Student: The target is a DUF3077 domain-containing protein from Pseudomonas resinovorans NBRC 106553.

Target sequence: MHHPPFIPAHHPATLRPLPYPAQPHGDVLFLNPHASAANLFDTAQQRMAALGDLLHCLENSSSHSLLPEETARVAAALGLLLAEARVLFEAAYERAREEAQANDCHRP

Starting minibinder: MDEFEFIFKFLDLAERFFKNIDPKGDPEIRAKLEEFKKEVENTPNPPFKRFFKSLIKFLLKILEQ

In silico complex, binder last:
């Protein structure tokens, strides 16, 4: 049994699944196609800020070094945040291009 | 769009690092991190300068372990 996608009349764009990080169990996470370039960029910045906070904690830790296993876990967490930030920056870039093209189309 | 190009260039490098099972075994990854470190230092007002410097330092430190 399948369920056709819903496409509302006042929200004509279909939800867009995150292209990465990989979603091996199907498309669970989606992007709002109506989000502005500025909002997408700001959301990506929040991911970057979280990454920066983690790096700051690591630099200020009284521990001299992480064990190799701890380093791998931290790197995996950083990698997830970077992947989300990248997806959001890419969406912001594409949206900014669309916004610029819409303005150019209205000019002789 | 120069801001986005700088961001994506760095994020491509970081993604290559984080998806690599053995980054110490990838001879290009250290060279590219060192190249980008110099690029960040030589670029006036790069986006997210403090963040990129901190992350590059962390990634290079991982390679030395």
């Amino acid at each position: 049994m399948h369920h056709p996608p819903f496409i509302p009349a006042h929200h004509p764009a279909t939800l867009r699944p995150l292209p990465y990080p990989a979603q091996p169990h199907g498309d669970v996470l989606f992007l709002n196609p109506h989000a502005s370039a500025a909002n997408l960029f700001d959301t990506a910045q929040q991911r970057m800020a979280a990454l920066g906070d983690l790096l700051h904690c690591l630099e200020n830790s009284s521990s001299h070094s992480l064990l190799p296993e701890e380093t791998a876990r931290v790197a995996a967490a950083l990698g997830l945040l970077l992947a989300e930030a990248r997806v959001l920056f890419e969406a912001a870039y594409e949206r900014a291009r669309e916004e610029a093209q819409a303005n150019d189309c209205h000019r002789p | 769009m120069d801001e986005f190009e700088f961001i994506f260039k760095f994020l491509d490098l970081a993604e290559r690092f984080f998806k690599n099972i053995d980054p110490k075994g990838d001879p290009e990854i250290r060279a590219k991190l060192e190249e980008f470190k110099k690029e960040v230092e030589n670029t006036p007002n790069p986006p997210f300068k403090r963040f990129f410097k901190s992350l590059i330092k962390f990634l290079l430190k991982i390679l030395e372990q």

All structures and binding outcomes here are predicted by modeling the two proteins together, and none is measured. What happens with L11W+E15Y+S54N?

Tutor: It ranks lower than the starting design, which remains the reference. In the binder's first helix, Leu11 lies against target Arg86 and Phe89, and Glu15 forms a salt bridge with Arg86; Ser54, in the third helix, only grazes the target. The variant cannot be placed reliably, but crowding by tryptophan and loss of the charge pair are plausible causes.

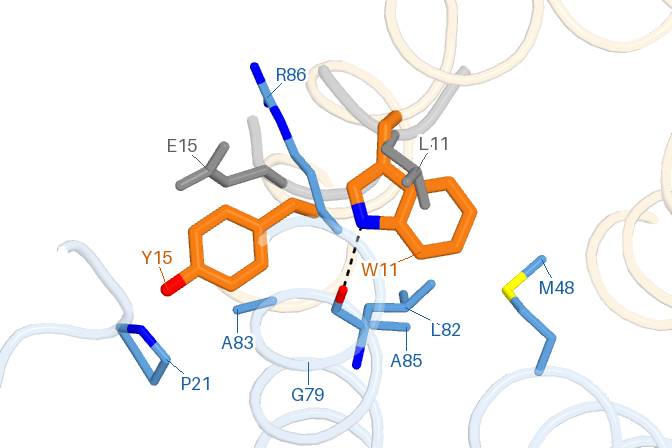
L11W and E15Y near target Met48, Leu82 and Arg86, with old side chains gray, new ones orange and target residues blue. Only one of the repeated predictions is pictured each time, with dashes for its possible hydrogen bonds; the description keeps to bonds found in a majority of the models.

Student: What about N42E?

Tutor: Computed binding is essentially unchanged, so the reference stays. Position 42, in the binder's second helix, makes no consistent target contact as asparagine or glutamate.

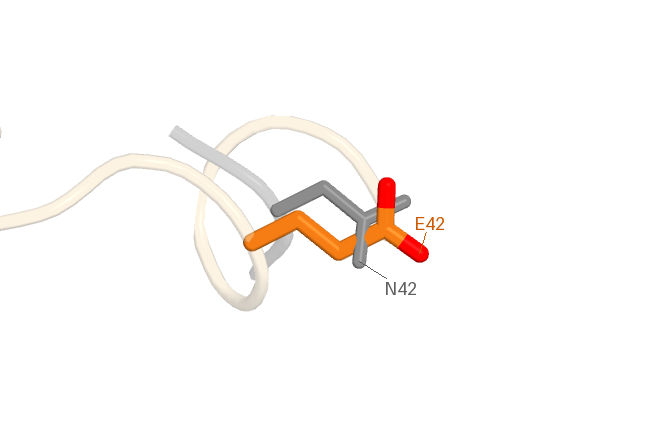
N42E, with no target residue near enough to show.

Student: And S54G?

Tutor: This variant ranks higher and becomes the reference. Binder Ser54 brushes target Leu55 and Glu59, while glycine brushes only Leu55. Elsewhere, binder Leu11 gains target Met48, and binder Arg50 gains a salt bridge to Asp53 and contact with His56. Binder Phe52 and Leu55 lose their packing against target Met48 and Leu55, respectively. Removing the side chain may let the helix settle differently.

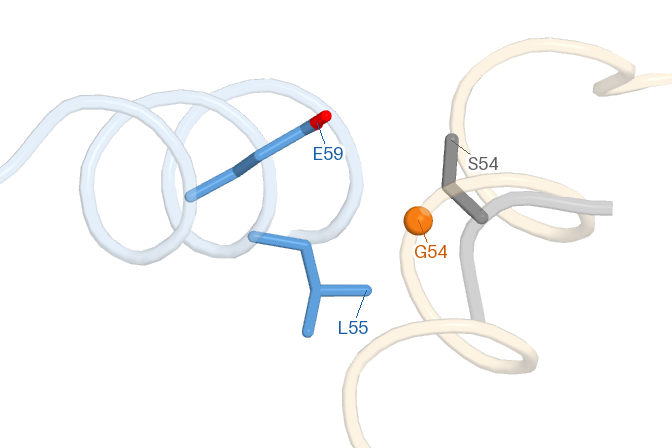
S54G beside target Leu55 and Glu59.

Student: How does F48W+R50K+I62T fare?

Tutor: It underperforms in silico. In the binder's third helix, Trp48 keeps phenylalanine's contacts with target Gln45, Met48 and Phe89, and Lys50 keeps the bridge to Asp53 while trading His56 for Gly52. Thr62 loses isoleucine's contact with target Thr71, and binder Phe51 and Phe58 also lose some packing. Thinner hydrophobic coverage could explain the decline, though no single change can be blamed.

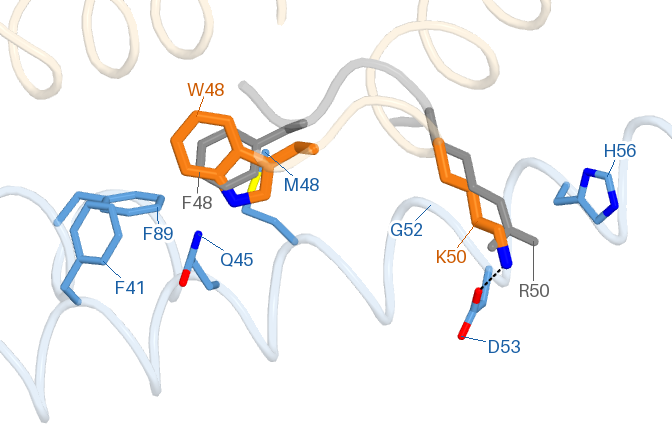
F48W and R50K with target Gln45, Met48, Asp53, His56 and Phe89.

Student: What does R50N do?

Tutor: It ranks about level with the reference and is not kept. Binder Asn50 gives up arginine's salt bridge to target Asp53 and its contact with His56. These evidently add little, perhaps because water competes well for exposed charges.

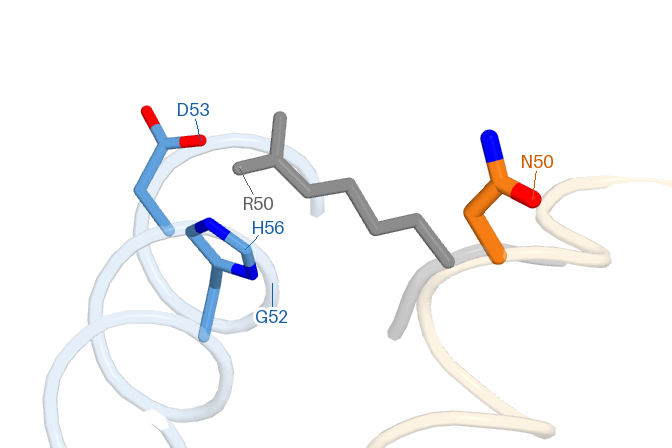
R50N near target Gly52, Asp53 and His56.

Student: And F4T+G54Y+Q65Y?

Tutor: Computed binding goes down sharply, and the variant's placement is uncertain. In the reference, binder Phe4 nestles against target Phe41, Ala92 and Tyr93, a largely aromatic patch that threonine is probably too small to cover. Tyr54 also adds bulk where removing a side chain helped. The terminal Gln65 has only glancing contacts to lose.

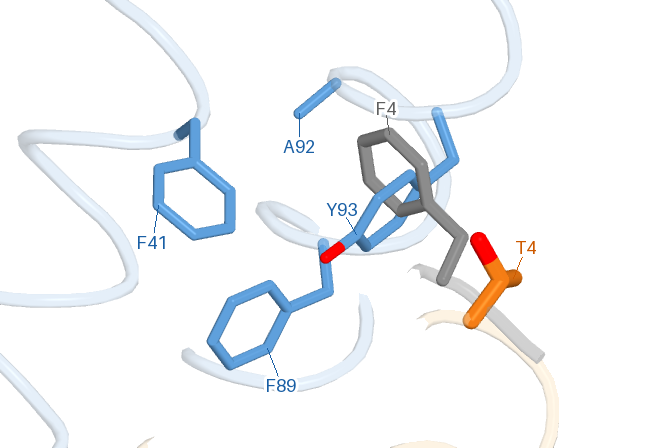
F4T near target Phe41, Phe89, Ala92 and Tyr93.

Student: Does F18Y make a difference?

Tutor: It is expected to reduce affinity. Both rings, on the binder's first helix, lie over target Ala75, Leu78, Gly79 and Leu82. That surface is nonpolar, so the added hydroxyl may be shielded from water without finding a partner. Binder Glu15 also loses its packing against target Arg86.

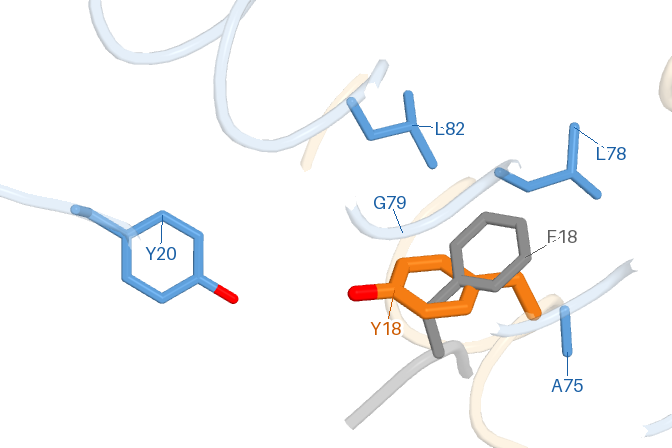
F18Y against target Ala75, Leu78, Gly79 and Leu82.

Student: What about F4Y+R50K+G54V?

Tutor: That combination ranks lower. Binder Tyr4 retains phenylalanine's contacts, Lys50 loses touch with target Asp53 and His56, and Val54 skims Gly52 and His56 instead of Leu55. Binder Phe48 and Phe51 lose target Met48 and Leu55, respectively. Since R50N shed the salt bridge harmlessly, valine nudging the helix is a likelier cause, though the tyrosine may contribute.

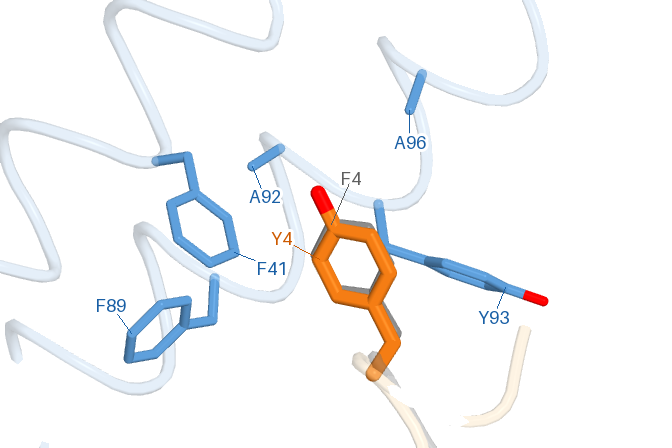
F4Y with target Phe41, Phe89, Ala92 and Tyr93.

Student: How about F8R+F18N+F48M?

Tutor: It underperforms badly in silico, with no dependable bound arrangement. Binder Phe8 normally rests against target Arg86, Phe89, Glu90 and Tyr93, Phe18 covers the patch around Leu78, and Phe48 meets Met48 and Phe89. Replacing these rings probably strips away much of the hydrophobic face, and arginine could be repelled by target Arg86.

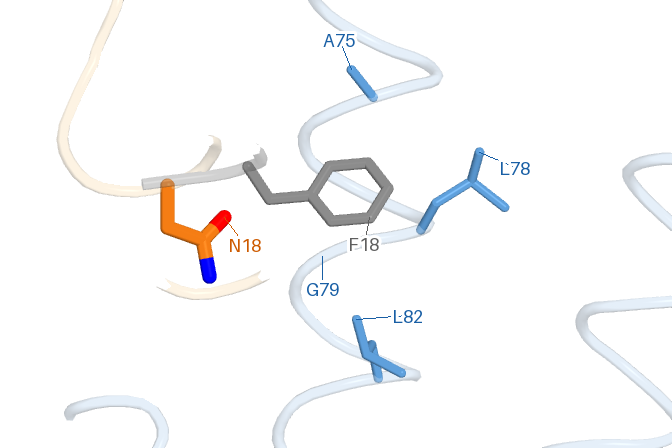
F18N, with the variant overlaid on the reference pose, near target Ala75, Leu78, Gly79 and Leu82.

Student: And L11E+G54S+K57T?

Tutor: A large drop in affinity is expected, and the pose is unresolved. Binder Leu11 sits among target Met48, Leu82, Arg86 and Phe89, where burying glutamate is likely costly despite the nearby arginine. Ser54 undoes the earlier favorable change, and Thr57 cannot reproduce binder Lys57's salt bridge to target Glu59.

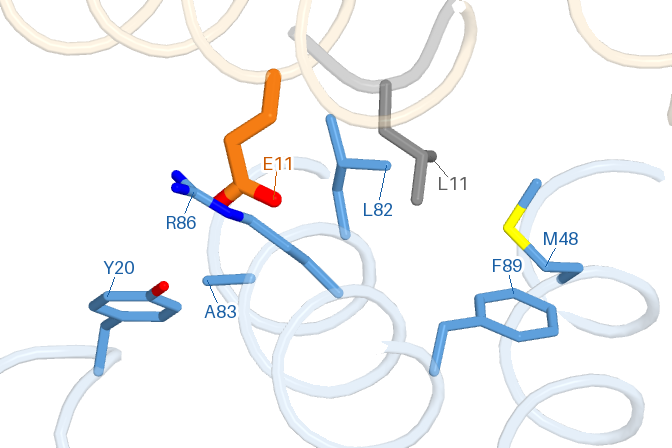
L11E among target Met48, Leu82, Arg86 and Phe89.

Student: What comes of F4L+F8L+F18Y?

Tutor: It ranks far lower and has no trustworthy pose. Leucines at binder positions 4 and 8 are still hydrophobic, but offer less surface to the target's aromatic patch around Phe89 and Tyr93. That may compound the cost of F18Y, already unfavorable alone.

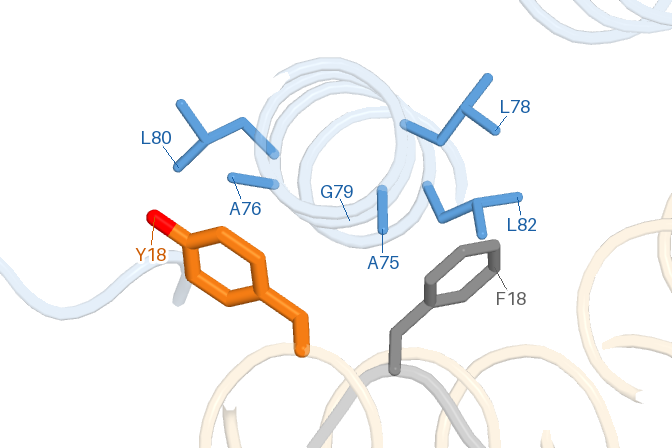
F18Y near target Ala75, Leu78, Gly79 and Leu82.

Student: What about F8I by itself?

Tutor: Computed binding goes down. Binder Ile8 still touches target Phe89 and Glu90 but no longer reaches Arg86 or Tyr93. A short, branched side chain apparently cannot span this site as the flat ring does.

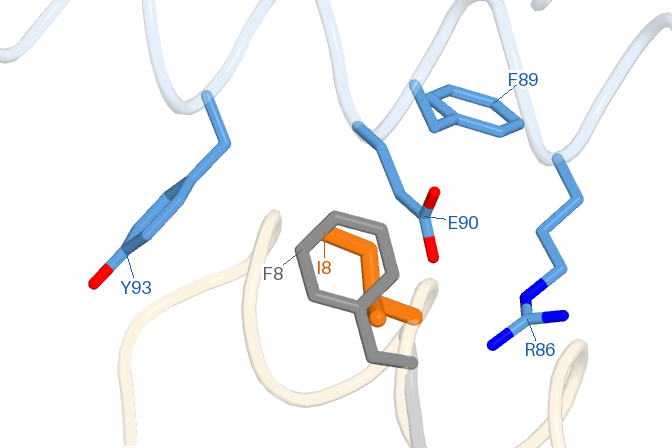
F8I with target Arg86, Phe89, Glu90 and Tyr93.

Student: And F4W+P47I+F48Y?

Tutor: It outperforms the reference in silico and replaces it. Binder Trp4 keeps target Phe41, Ala92 and Tyr93 and adds Phe89. Where binder Pro47 made no consistent contact, isoleucine meets target Gln45, Met48 and Ala49. Binder Tyr48 stays against Met48 and Phe89 and hydrogen-bonds to Gln45, so this tyrosine has a polar partner. Binder Lys61 also gains a hydrogen bond to the target backbone, while Phe58 loses target Leu78. Any of the three changes could be responsible.

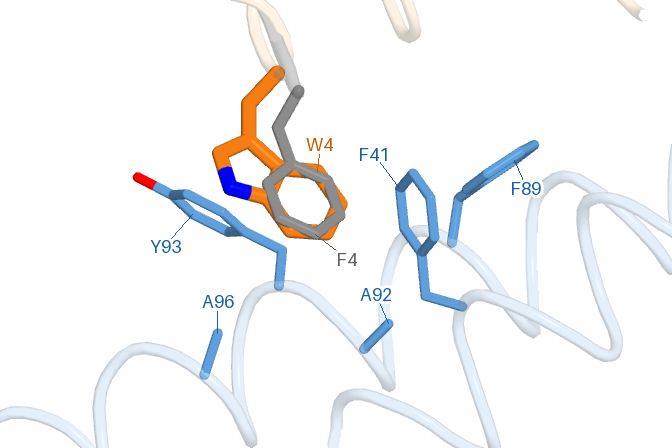
F4W against target Phe41, Phe89, Ala92 and Tyr93.

Student: How does F18V+D22L+L55A compare?

Tutor: It ranks below the new reference. Binder Val18 holds target Ala75 and Leu78 but loses Gly79 and Leu82. Leu22, in a binder loop, reaches Ala72 and Ala75 where aspartate had no regular partner, and binder position 55 is marginal either way. Binder Leu11 also loses Leu82, although Ala14 picks it up, and Ile62 loses Thr71. The new contacts seem not to make up for the missing ring.

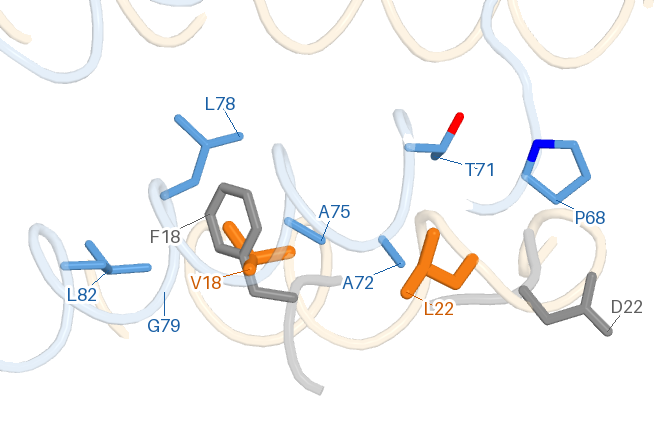
F18V and D22L near target Ala72, Ala75, Leu78, Gly79 and Leu82.

Student: What about L11R+E15D+K57L?

Tutor: Computed binding falls steeply, and the model cannot settle on a pose. Binder Arg11 would bring a positive charge into a mostly nonpolar site beside target Arg86. Asp15 is shorter than the glutamate that bridges to that arginine, and Leu57 cannot pair with target Glu59.

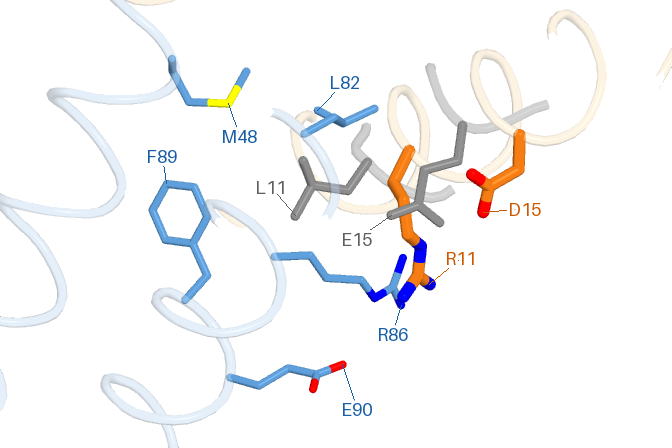
L11R and E15D, with the variant overlaid on the reference pose, near target Met48, Leu82, Arg86 and Phe89.

Student: And L11D+A14L+L55W?

Tutor: This is expected to reduce affinity greatly, again without a reliable pose. Aspartate puts a charge in binder Leu11's hydrophobic seat. Binder Ala14 and Leu55 only graze target Leu82 and Leu55, respectively, but larger replacements might still crowd the interface. Every replacement of Leu11 so far has come with other changes, so its importance is an inference.

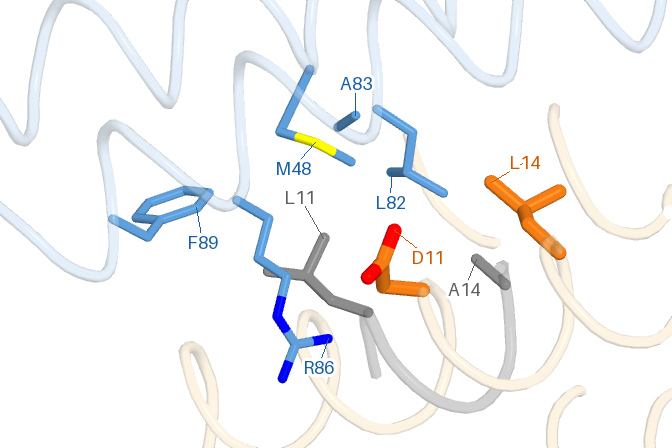
L11D and A14L, with the variant overlaid on the reference pose, near target Met48, Leu82, Arg86 and Phe89.

Student: What happens with F10M+I29L+R50N?

Tutor: It ranks far higher and becomes the reference. Binder Met10 reaches target Met48, whereas Phe10 had no stable contact, and binder Ala14 now presses against Leu82. Position 29, in the second helix, stays off the target, and Asn50 exchanges the Asp53 salt bridge for faint contacts. R50N alone was neutral earlier, which points toward flexible methionine fitting better or Leu29 adjusting the binder's own packing. Neither is isolated, and the contacts hardly explain so large a gain.

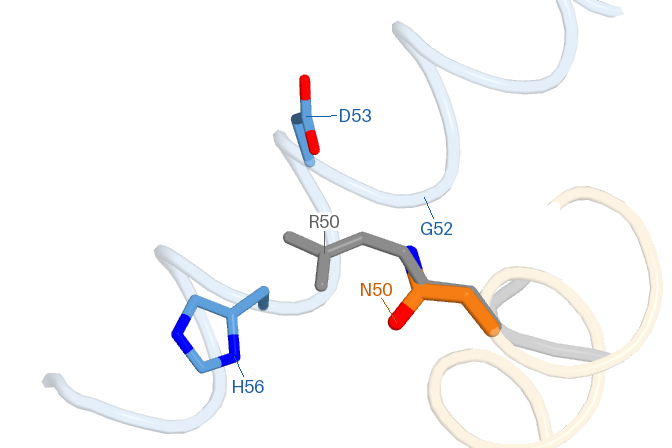
R50N near target Gly52, Asp53 and His56.

Student: And A14G+F18V+D22L?

Tutor: It underperforms by a wide margin in silico. Binder Gly14 nearly loses target Leu82, Val18 loses Ala75 and Leu82, and Leu22 picks up Thr71. Binder Leu11 also loses Leu82, and Ile47 loses Gln45. Despite some new packing along the third helix, uncovering target Leu82 is probably costly, and glycine may loosen the first helix.

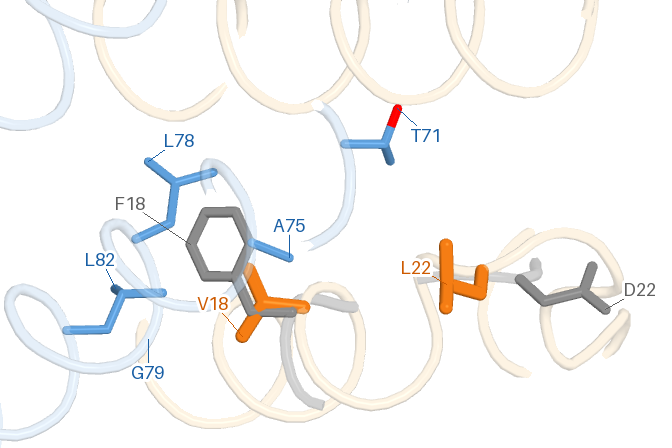
F18V and D22L near target Thr71, Ala75, Leu78, Gly79 and Leu82.

Student: Which design is best overall?

Tutor: The one combining S54G, F4W+P47I+F48Y and F10M+I29L+R50N. It ranks far above the start, and its interface is confidently predicted.

Final sequence: MDEWEFIFKMLDLAERFFKNIDPKGDPELRAKLEEFKKEVENTPNPIYKNFFKGLIKFLLKILEQ

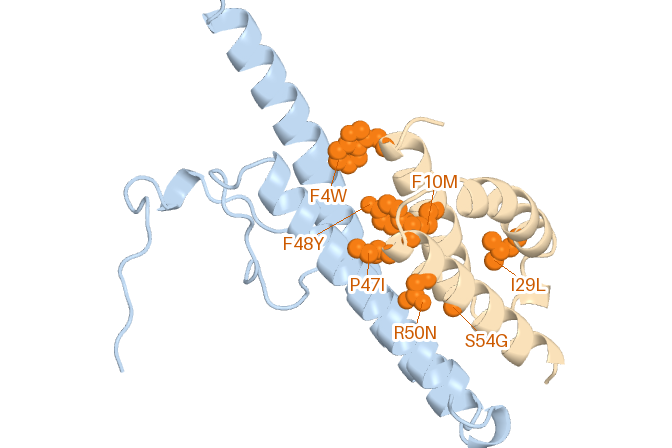
The final complex, with the target pale blue, the binder pale orange and side chains that differ from the start as orange spheres.

Student: So what does this target want from a binder?

Tutor: The predictions favor a broad hydrophobic face made by the first and third helices. In the first, that means large aromatics at 4 and 8 against the target's Phe41, Phe89 and Tyr93 patch, supported by Ile7, and phenylalanine at 18 over target Ala75, Leu78, Gly79 and Leu82. Between them, binder Met10, Leu11 and Ala14 cover target Met48 and Leu82, while binder Asp12 and Glu15 pair with target Arg86.

In the third helix, the favored design has Ile47 and Tyr48 by target Gln45, with the tyrosine hydrogen-bonding to it, and Phe51 and Phe58 against target Leu55. Glycine suits binder position 54, Lys57 pairs with target Glu59, and Ile62 meets target Thr71. The salt bridge from binder position 50 appears dispensable.

The predictions argue against shrinking the ring at 8 or adding a hydroxyl at 18. Less certainly, because these changes came in combinations, they disfavor smaller residues at 4 or 18, charge or extra bulk at 11, and larger side chains at 54.